The target is an AAA family ATPase from Bacillota, possibly a single domain of it. Its site consists largely of hydrophobic β-strands, bordered by polar and charged loops.

Target: MNRFSGKGLYILDEPEAALSPTRQLAMLSRIHELVQKDSQFIIATHSPIIMSYPNSTIYEINNGFNKVKYENTEHYQIMKGFMNNTEKMLNIIMGP

Starting minibinder, 82 residues: DDKSVLVVINATDFEDDGDDDWPIEITIISEADSNTIKIEVIARYGDHTASIVGAVDPKKSSISKIIRAIKKVIEPIEIFKQ

Computed backbone of the complex, before any changes:
Amino acid sequence: MNRFSGKGLYILDEPEAALSPTRQLAMLSRIHELVQKDSQFIIATHSPIIMSYPNSTIYEINNGFNKVKYENTEHYQIMKGFMNNTEKMLNIIMGP
Amino acid sequence: DDKSVLVVINATDFEDDGDDDWPIEITIISEADSNTIKIEVIARYGDHTASIVGAVDPKKSSISKIIRAIKKVIEPIEIFKQ
Repeated sequence: MNRFSGKGLYILDEPEAALSPTRQLAMLSRIHELVQKDSQFIIATHSPIIMSYPNSTIYEINNGFNKVKYENTEHYQIMKGFMNNTEKMLNIIMGP
Repeated sequence: DDKSVLVVINATDFEDDGDDDWPIEITIISEADSNTIKIEVIARYGDHTASIVGAVDPKKSSISKIIRAIKKVIEPIEIFKQ
């Protein structure tokens, strides 16, 4: 019996928990393999890596249950800002 | 306030080719009131339909509640009772 026939629906609740960024990228690669075999995914996640899957639909709860583009998610914006301006962000967070 | 997001991949592009792994169509309808978001989750598999209605608090980690609702509407459709 082939459990990966490519027509399954996978409902995942924070599957990236306790995974390194490298393992989260491997998970994304596995998701892609299954999607190419006509699998469906519904994923609750905090991971900007998982959220980046191309052509996915992202919903945020923000005064409604709203579709957002990846680049407009809070997770993406905070991470990008932090990585591009780490010292500046740390000074703001650790202020007097 | 733990704010997960919900990522939905490839929910509407499957064709039925006679396999027993038919796609399940999940529709999420939301309507925001002043203090809550009303959510209806509808699952369709062929001619089978199930739905559940709930309310979520936009200030709480409510995505897990939506995941549980999705699992509940799928359960009576029997595709996941094997």

All structures are computed, and each reported effect rests on a model's assessment of the interface, not on measurement. The binder's first strand, residues 5–9, forms backbone hydrogen bonds with target Phe41, Ile43 and Thr45 on one side and Thr57 and Tyr59 on the other. Two more strands and a helix cover the surrounding surface.

## Trial 1

Relative to the starting design, p.Ala11Tyr + p.Asp17Ser strengthens the predicted association. Binder loop residue Ala11 only grazes target Gln40, whereas tyrosine rests against both Gln40 and Asp38. Position 17 makes no lasting contact either way, so the ring is the likelier contributor. This variant becomes the working design.

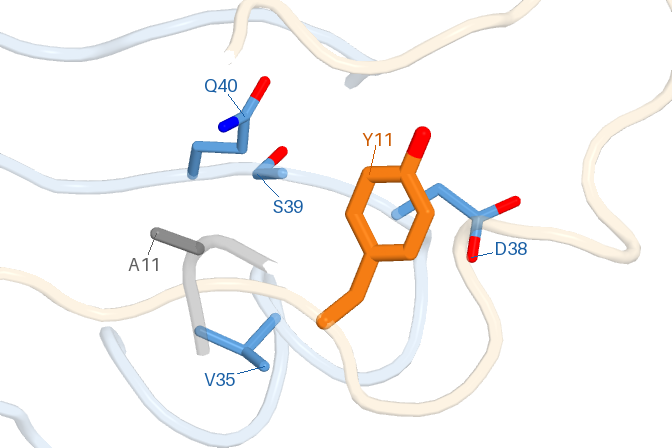
p.Ala11Tyr beside target Val35, Asp38, Ser39 and Gln40, with the old side chain gray, the new orange and target residues blue. Only one of the repeated predictions is pictured each time, with dashes for its possible hydrogen bonds; the text follows the consensus of the predictions, so the two can differ.

## Trial 2

p.Ser4Gly + p.Ile63Val + p.Glu75Asp appears highly detrimental to predicted binding, and the binder cannot be placed reliably. Glycine removes the hydroxyl that bonds to target Glu14 and His46, while valine shortens a helix side chain lying against target Ile61 and Phe65. Either could matter; binder Glu75 has no stable contact to lose.

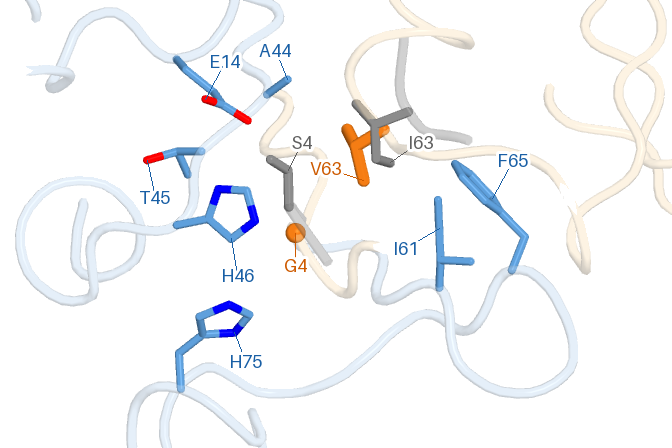
p.Ser4Gly and p.Ile63Val near target Glu14, His46, Ile61 and Phe65.

## Trial 3

p.Val5Ile + p.Leu6Asn on the binder: predicted binding sharply down against the working design. The pose shifts, and both first-strand positions lose their backbone pairing. Leu6 normally sits among target Ile42, Ala44, Tyr59 and Phe65, a nonpolar setting that probably suits an amide poorly.

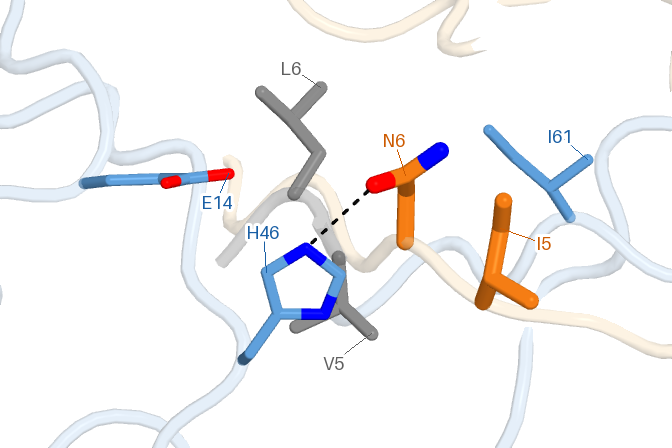
p.Val5Ile and p.Leu6Asn with target Glu14, His46 and Ile61.

## Trial 4

In the p.Leu6Ile + p.Val8Phe variant, the modelled interaction is strengthened. Ile6 keeps target Phe65 but gives up other packing, including Ile42, which Phe8 now reaches alongside Tyr59. Backbone pairing holds, and binder Val7 gains target Ile58. A strand-favoring isoleucine and a broad ring may fill the space better together. Both substitutions carry forward.

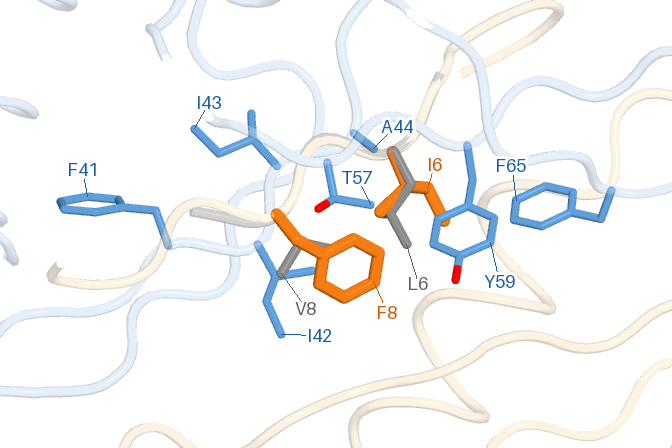
p.Leu6Ile and p.Val8Phe among target Ile42, Thr57, Tyr59 and Phe65.

## Trial 5

Relative to the working design, p.Ile6Lys + p.Ile28Leu greatly weakens the predicted association, leaving no trustworthy pose. Both isoleucines lie against target Phe65 and bond through their backbones to Tyr59. Burying a lysine charge there seems more costly than the conservative second-strand change.

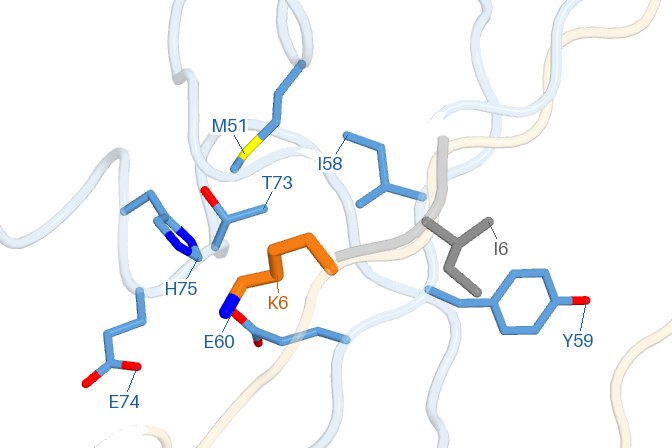
p.Ile6Lys overlaid on the earlier pose, near target Ile58, Tyr59 and Glu60.

## Trial 6

p.Asp21Gln + p.Pro23Lys + p.Ser30Ala appears detrimental to computed binding. In the binder's loop, position 21 loses its salt bridge to target Lys7, and position 23 most of its contact with target Gln40. On the second strand, Ala30 still touches target Phe65 but lacks the hydroxyl that bonds to its backbone. These costs cannot be separated.

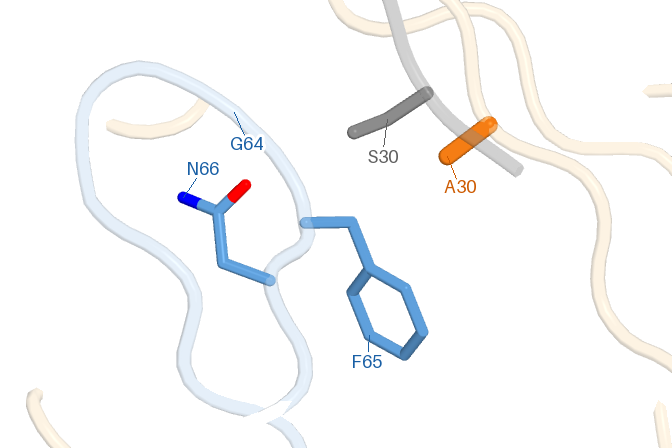
p.Ser30Ala beside target Gly64, Phe65 and Asn66.

## Trial 7

p.Asn10Pro + p.Ser30Gln on the binder: expected binding far down, with no dependable placement. Proline removes the amide that bonds to target Gln40 and may distort the exit from the first strand. Glutamine may be too long to copy serine's bond to the target Phe65 backbone.

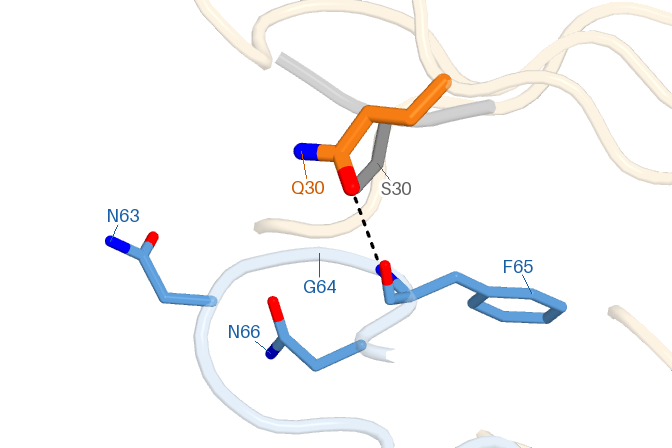
p.Ser30Gln with target Asn63, Gly64, Phe65 and Asn66.

## Trial 8

In the p.Lys3Arg + p.Asn10His variant, the predicted interaction is much weakened. Binder Arg3 adds a salt bridge to target Glu74, but His10 loses asparagine's hydrogen bond to target Gln40. The bulkier ring plausibly fits this loop position badly.

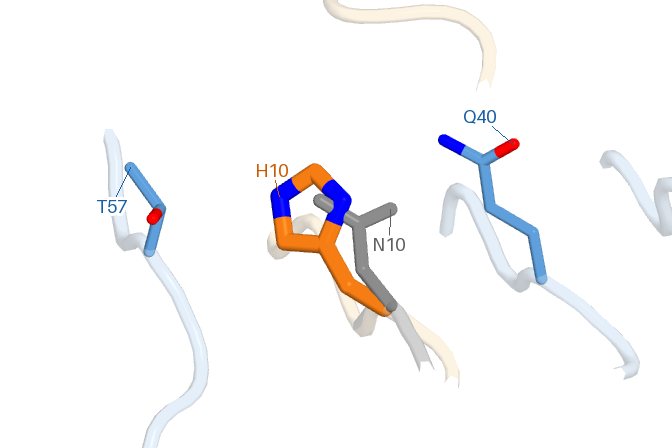
p.Asn10His near target Gln40 and Thr57.

## Trial 9

Relative to the working design, p.Ser4Leu + p.Asn10Tyr + p.Ile28Trp severely weakens the modelled association. No credible pose emerges, so the cause is uncertain. Two small hydrogen-bonding loop residues are replaced, and tryptophan may crowd target Tyr59 and Phe65.

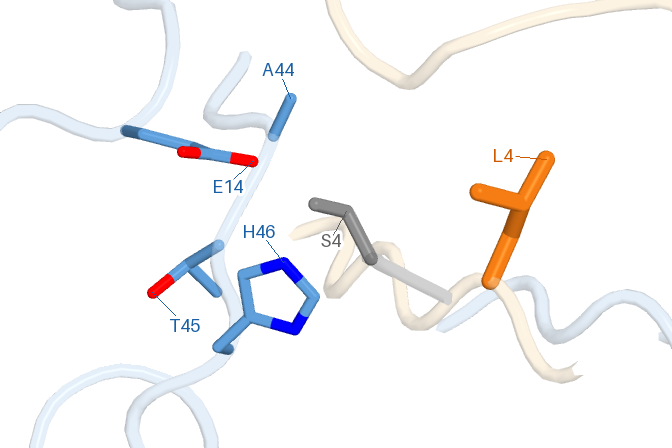
p.Ser4Leu overlaid on the earlier pose, near target Glu14, Ala44, Thr45 and His46.

## Trial 10

p.Phe8Val + p.Tyr11Ala appears strongly detrimental to predicted binding. Both positions return to their starting residues. Val8 keeps its backbone pairing but falls short of target Ile42, and Ala11 retains target Asp38 while losing Val35, Ser39 and Gln40. This supports the value of the two rings without apportioning it.

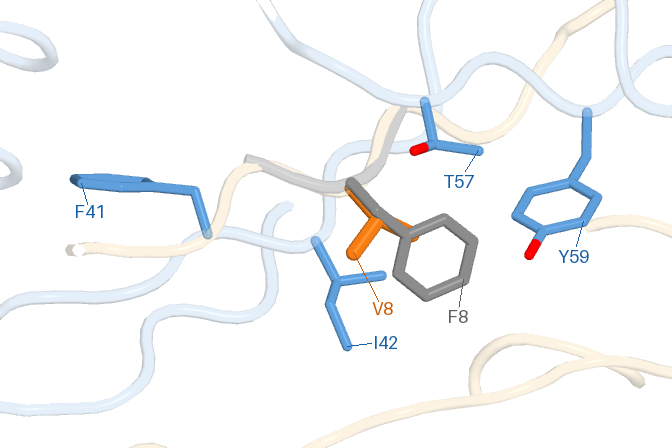
p.Phe8Val among target Phe41, Ile42, Thr57 and Tyr59.

## Trial 11

p.Asp2His + p.Ser4Leu + p.Ile70Leu on the binder: computed binding steeply down, and the pose unresolved. Binder Asp2 has little contact to lose, while helix residue Ile70 rests on target Ile42. As in trial 9, leucine cannot reproduce serine's bonds to target Glu14 and His46, a possible shared cause.

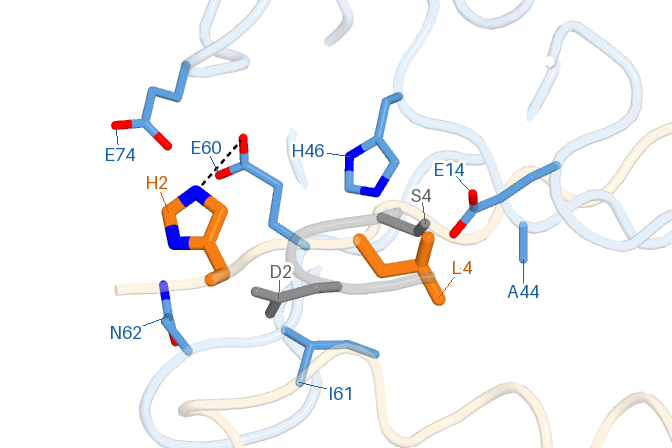
p.Asp2His and p.Ser4Leu with target Glu14, His46, Glu60 and Ile61.

## Trial 12

In the p.Asp2Glu + p.Ile6Val variant, the predicted interaction is weakened. Binder position 2 stays peripheral. Val6 preserves backbone pairing with target Tyr59 but no longer reaches Phe65, suggesting that isoleucine's extra carbon is useful.

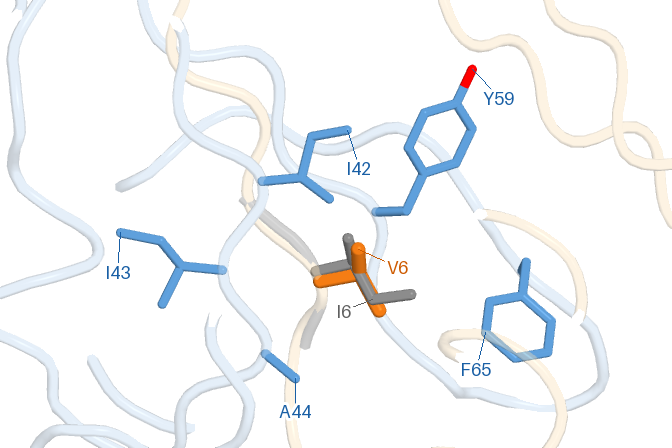
p.Ile6Val beside target Ile42, Tyr59 and Phe65.

## Trial 13

Relative to the working design, p.Asn10His + p.Lys71Arg greatly weakens the computed association. On the helix, Arg71 keeps contact with target Ile11 and adds a bond to its backbone. His10 touches target Gln40 without hydrogen bonding, and binder Tyr11 loses target Ser39 and Gln40. Together with trial 8, this points toward histidine as the problem.

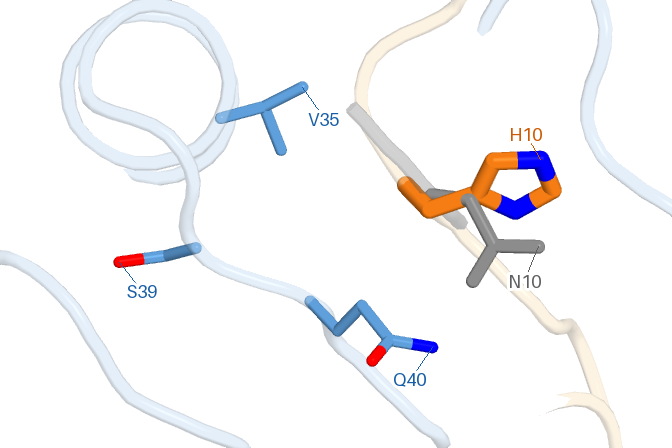
p.Asn10His near target Val35, Ser39 and Gln40.

## Trial 14

p.Ser4Arg + p.Val5Ala + p.Asp21Asn appears highly beneficial to predicted binding. Arg4 trades serine's hydrogen bonds for a salt bridge to target Asp13 and packing along Glu14, Ala44, Thr45 and His46. Ala5 keeps its backbone pairing and target Met51, shedding Ile58 and Glu60. Asn21 exchanges the salt bridge with target Lys7 for a hydrogen bond to Asp38. Arginine's reach and charge offer the likeliest explanation, though it is not tested alone. All three substitutions enter the working design.

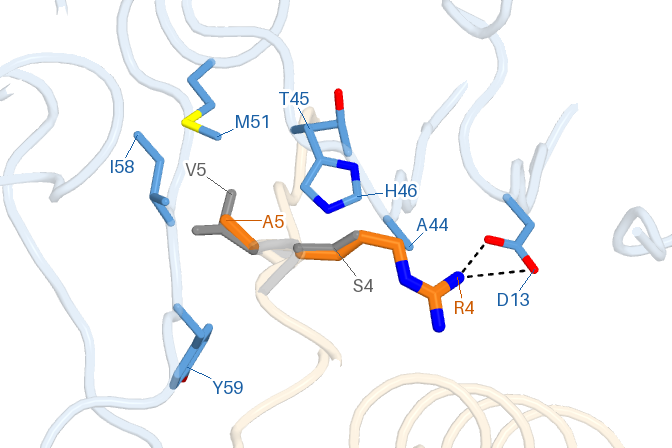
p.Ser4Arg and p.Val5Ala with target Asp13, Thr45, His46 and Met51.

## Trial 15

p.Arg4Gly + p.Asn21Ile + p.Lys71Tyr on the binder: predicted binding far below the new working design. Gly4 makes a backbone bond to target Ile61 but forfeits the Asp13 salt bridge and surrounding packing. Ile21 touches target Lys7 instead of bonding to Asp38, while position 71 stays on target Ile11. The lost polar contacts probably matter.

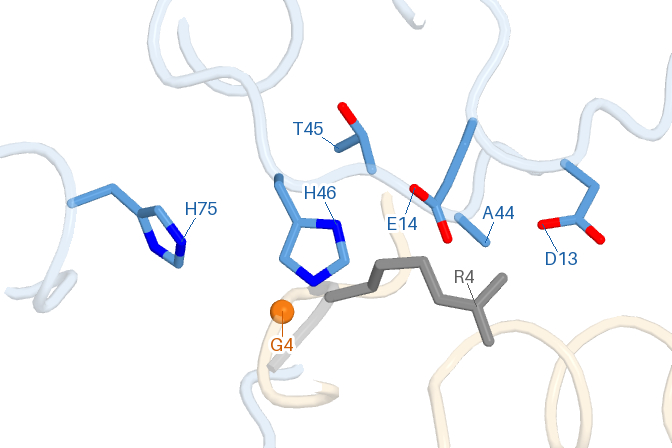
p.Arg4Gly near target Asp13, Glu14 and His46.

## Trial 16

In the p.Arg4Gly + p.Lys59Ser variant, the modelled interaction is much weakened. Glycine again swaps arginine's contacts for a backbone bond to target Ile61. Binder loop position 59 has no persistent target contact in either form, which implicates the loss of Arg4 more directly.

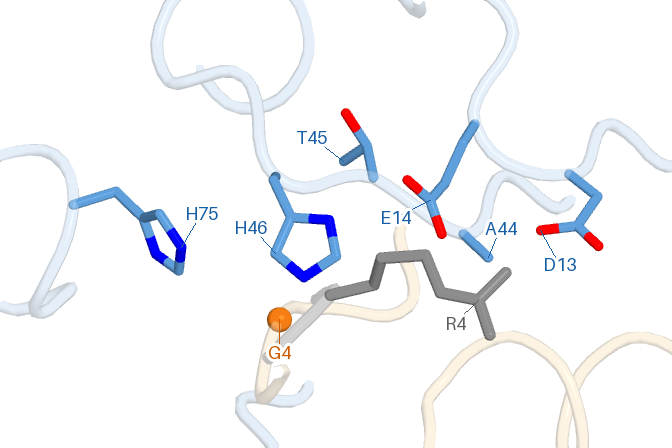
p.Arg4Gly with target Asp13, Ala44, Thr45 and His46.

## Trial 17

Relative to the working design, p.Phe8Met + p.Ile63Leu weakens the predicted association. Met8 keeps the same target partners, Ile42, Thr57 and Tyr59, although a flexible chain may fit less snugly than a ring. On the helix, Leu63 leaves target Ile61 and Phe65 for Ala44. Either change could be responsible.

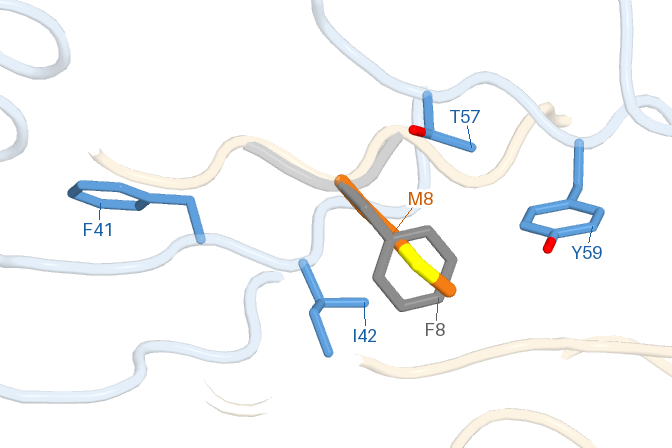
p.Phe8Met among target Phe41, Ile42, Thr57 and Tyr59.

## Final design

The best design comes from trial 14 and is predicted to bind far better than the start, with a confidently modelled interface. It carries p.Ser4Arg + p.Val5Ala + p.Leu6Ile + p.Val8Phe + p.Ala11Tyr + p.Asp17Ser + p.Asp21Asn.

Final sequence: DDKRAIVFINYTDFEDSGDDNWPIEITIISEADSNTIKIEVIARYGDHTASIVGAVDPKKSSISKIIRAIKKVIEPIEIFKQ

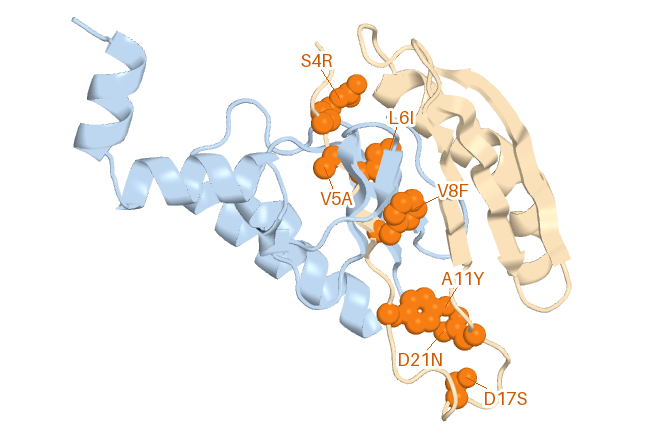
The final complex, with the target pale blue, the binder pale orange and side chains that differ from the start as orange spheres.

## What this target wants

The predictions favor a binder strand at positions 5–9 that pairs with the target on both edges and carries nonpolar side chains. Alanine suffices at 5, isoleucine at 6 reaches target Phe65, and phenylalanine at 8 spans target Ile42 and Tyr59. Ahead of this strand, they favor arginine at 4, facing target Asp13. After it, they favor asparagine at 10 bonding to target Gln40, and tyrosine at 11 covering the adjacent target loop. Binder Ile28, Ser30 and Ile63 add support around target Phe65.

Variants predicted to fare worse have polar, charged or shorter residues at 6, glycine or leucine at 4, replacements for Asn10, or no ring at 8. These are the changes to avoid, bearing in mind that each is seen only alongside others. An extra salt bridge or hydrogen bond at the margin is not expected to make up for disturbing the central strand and its flanking residues.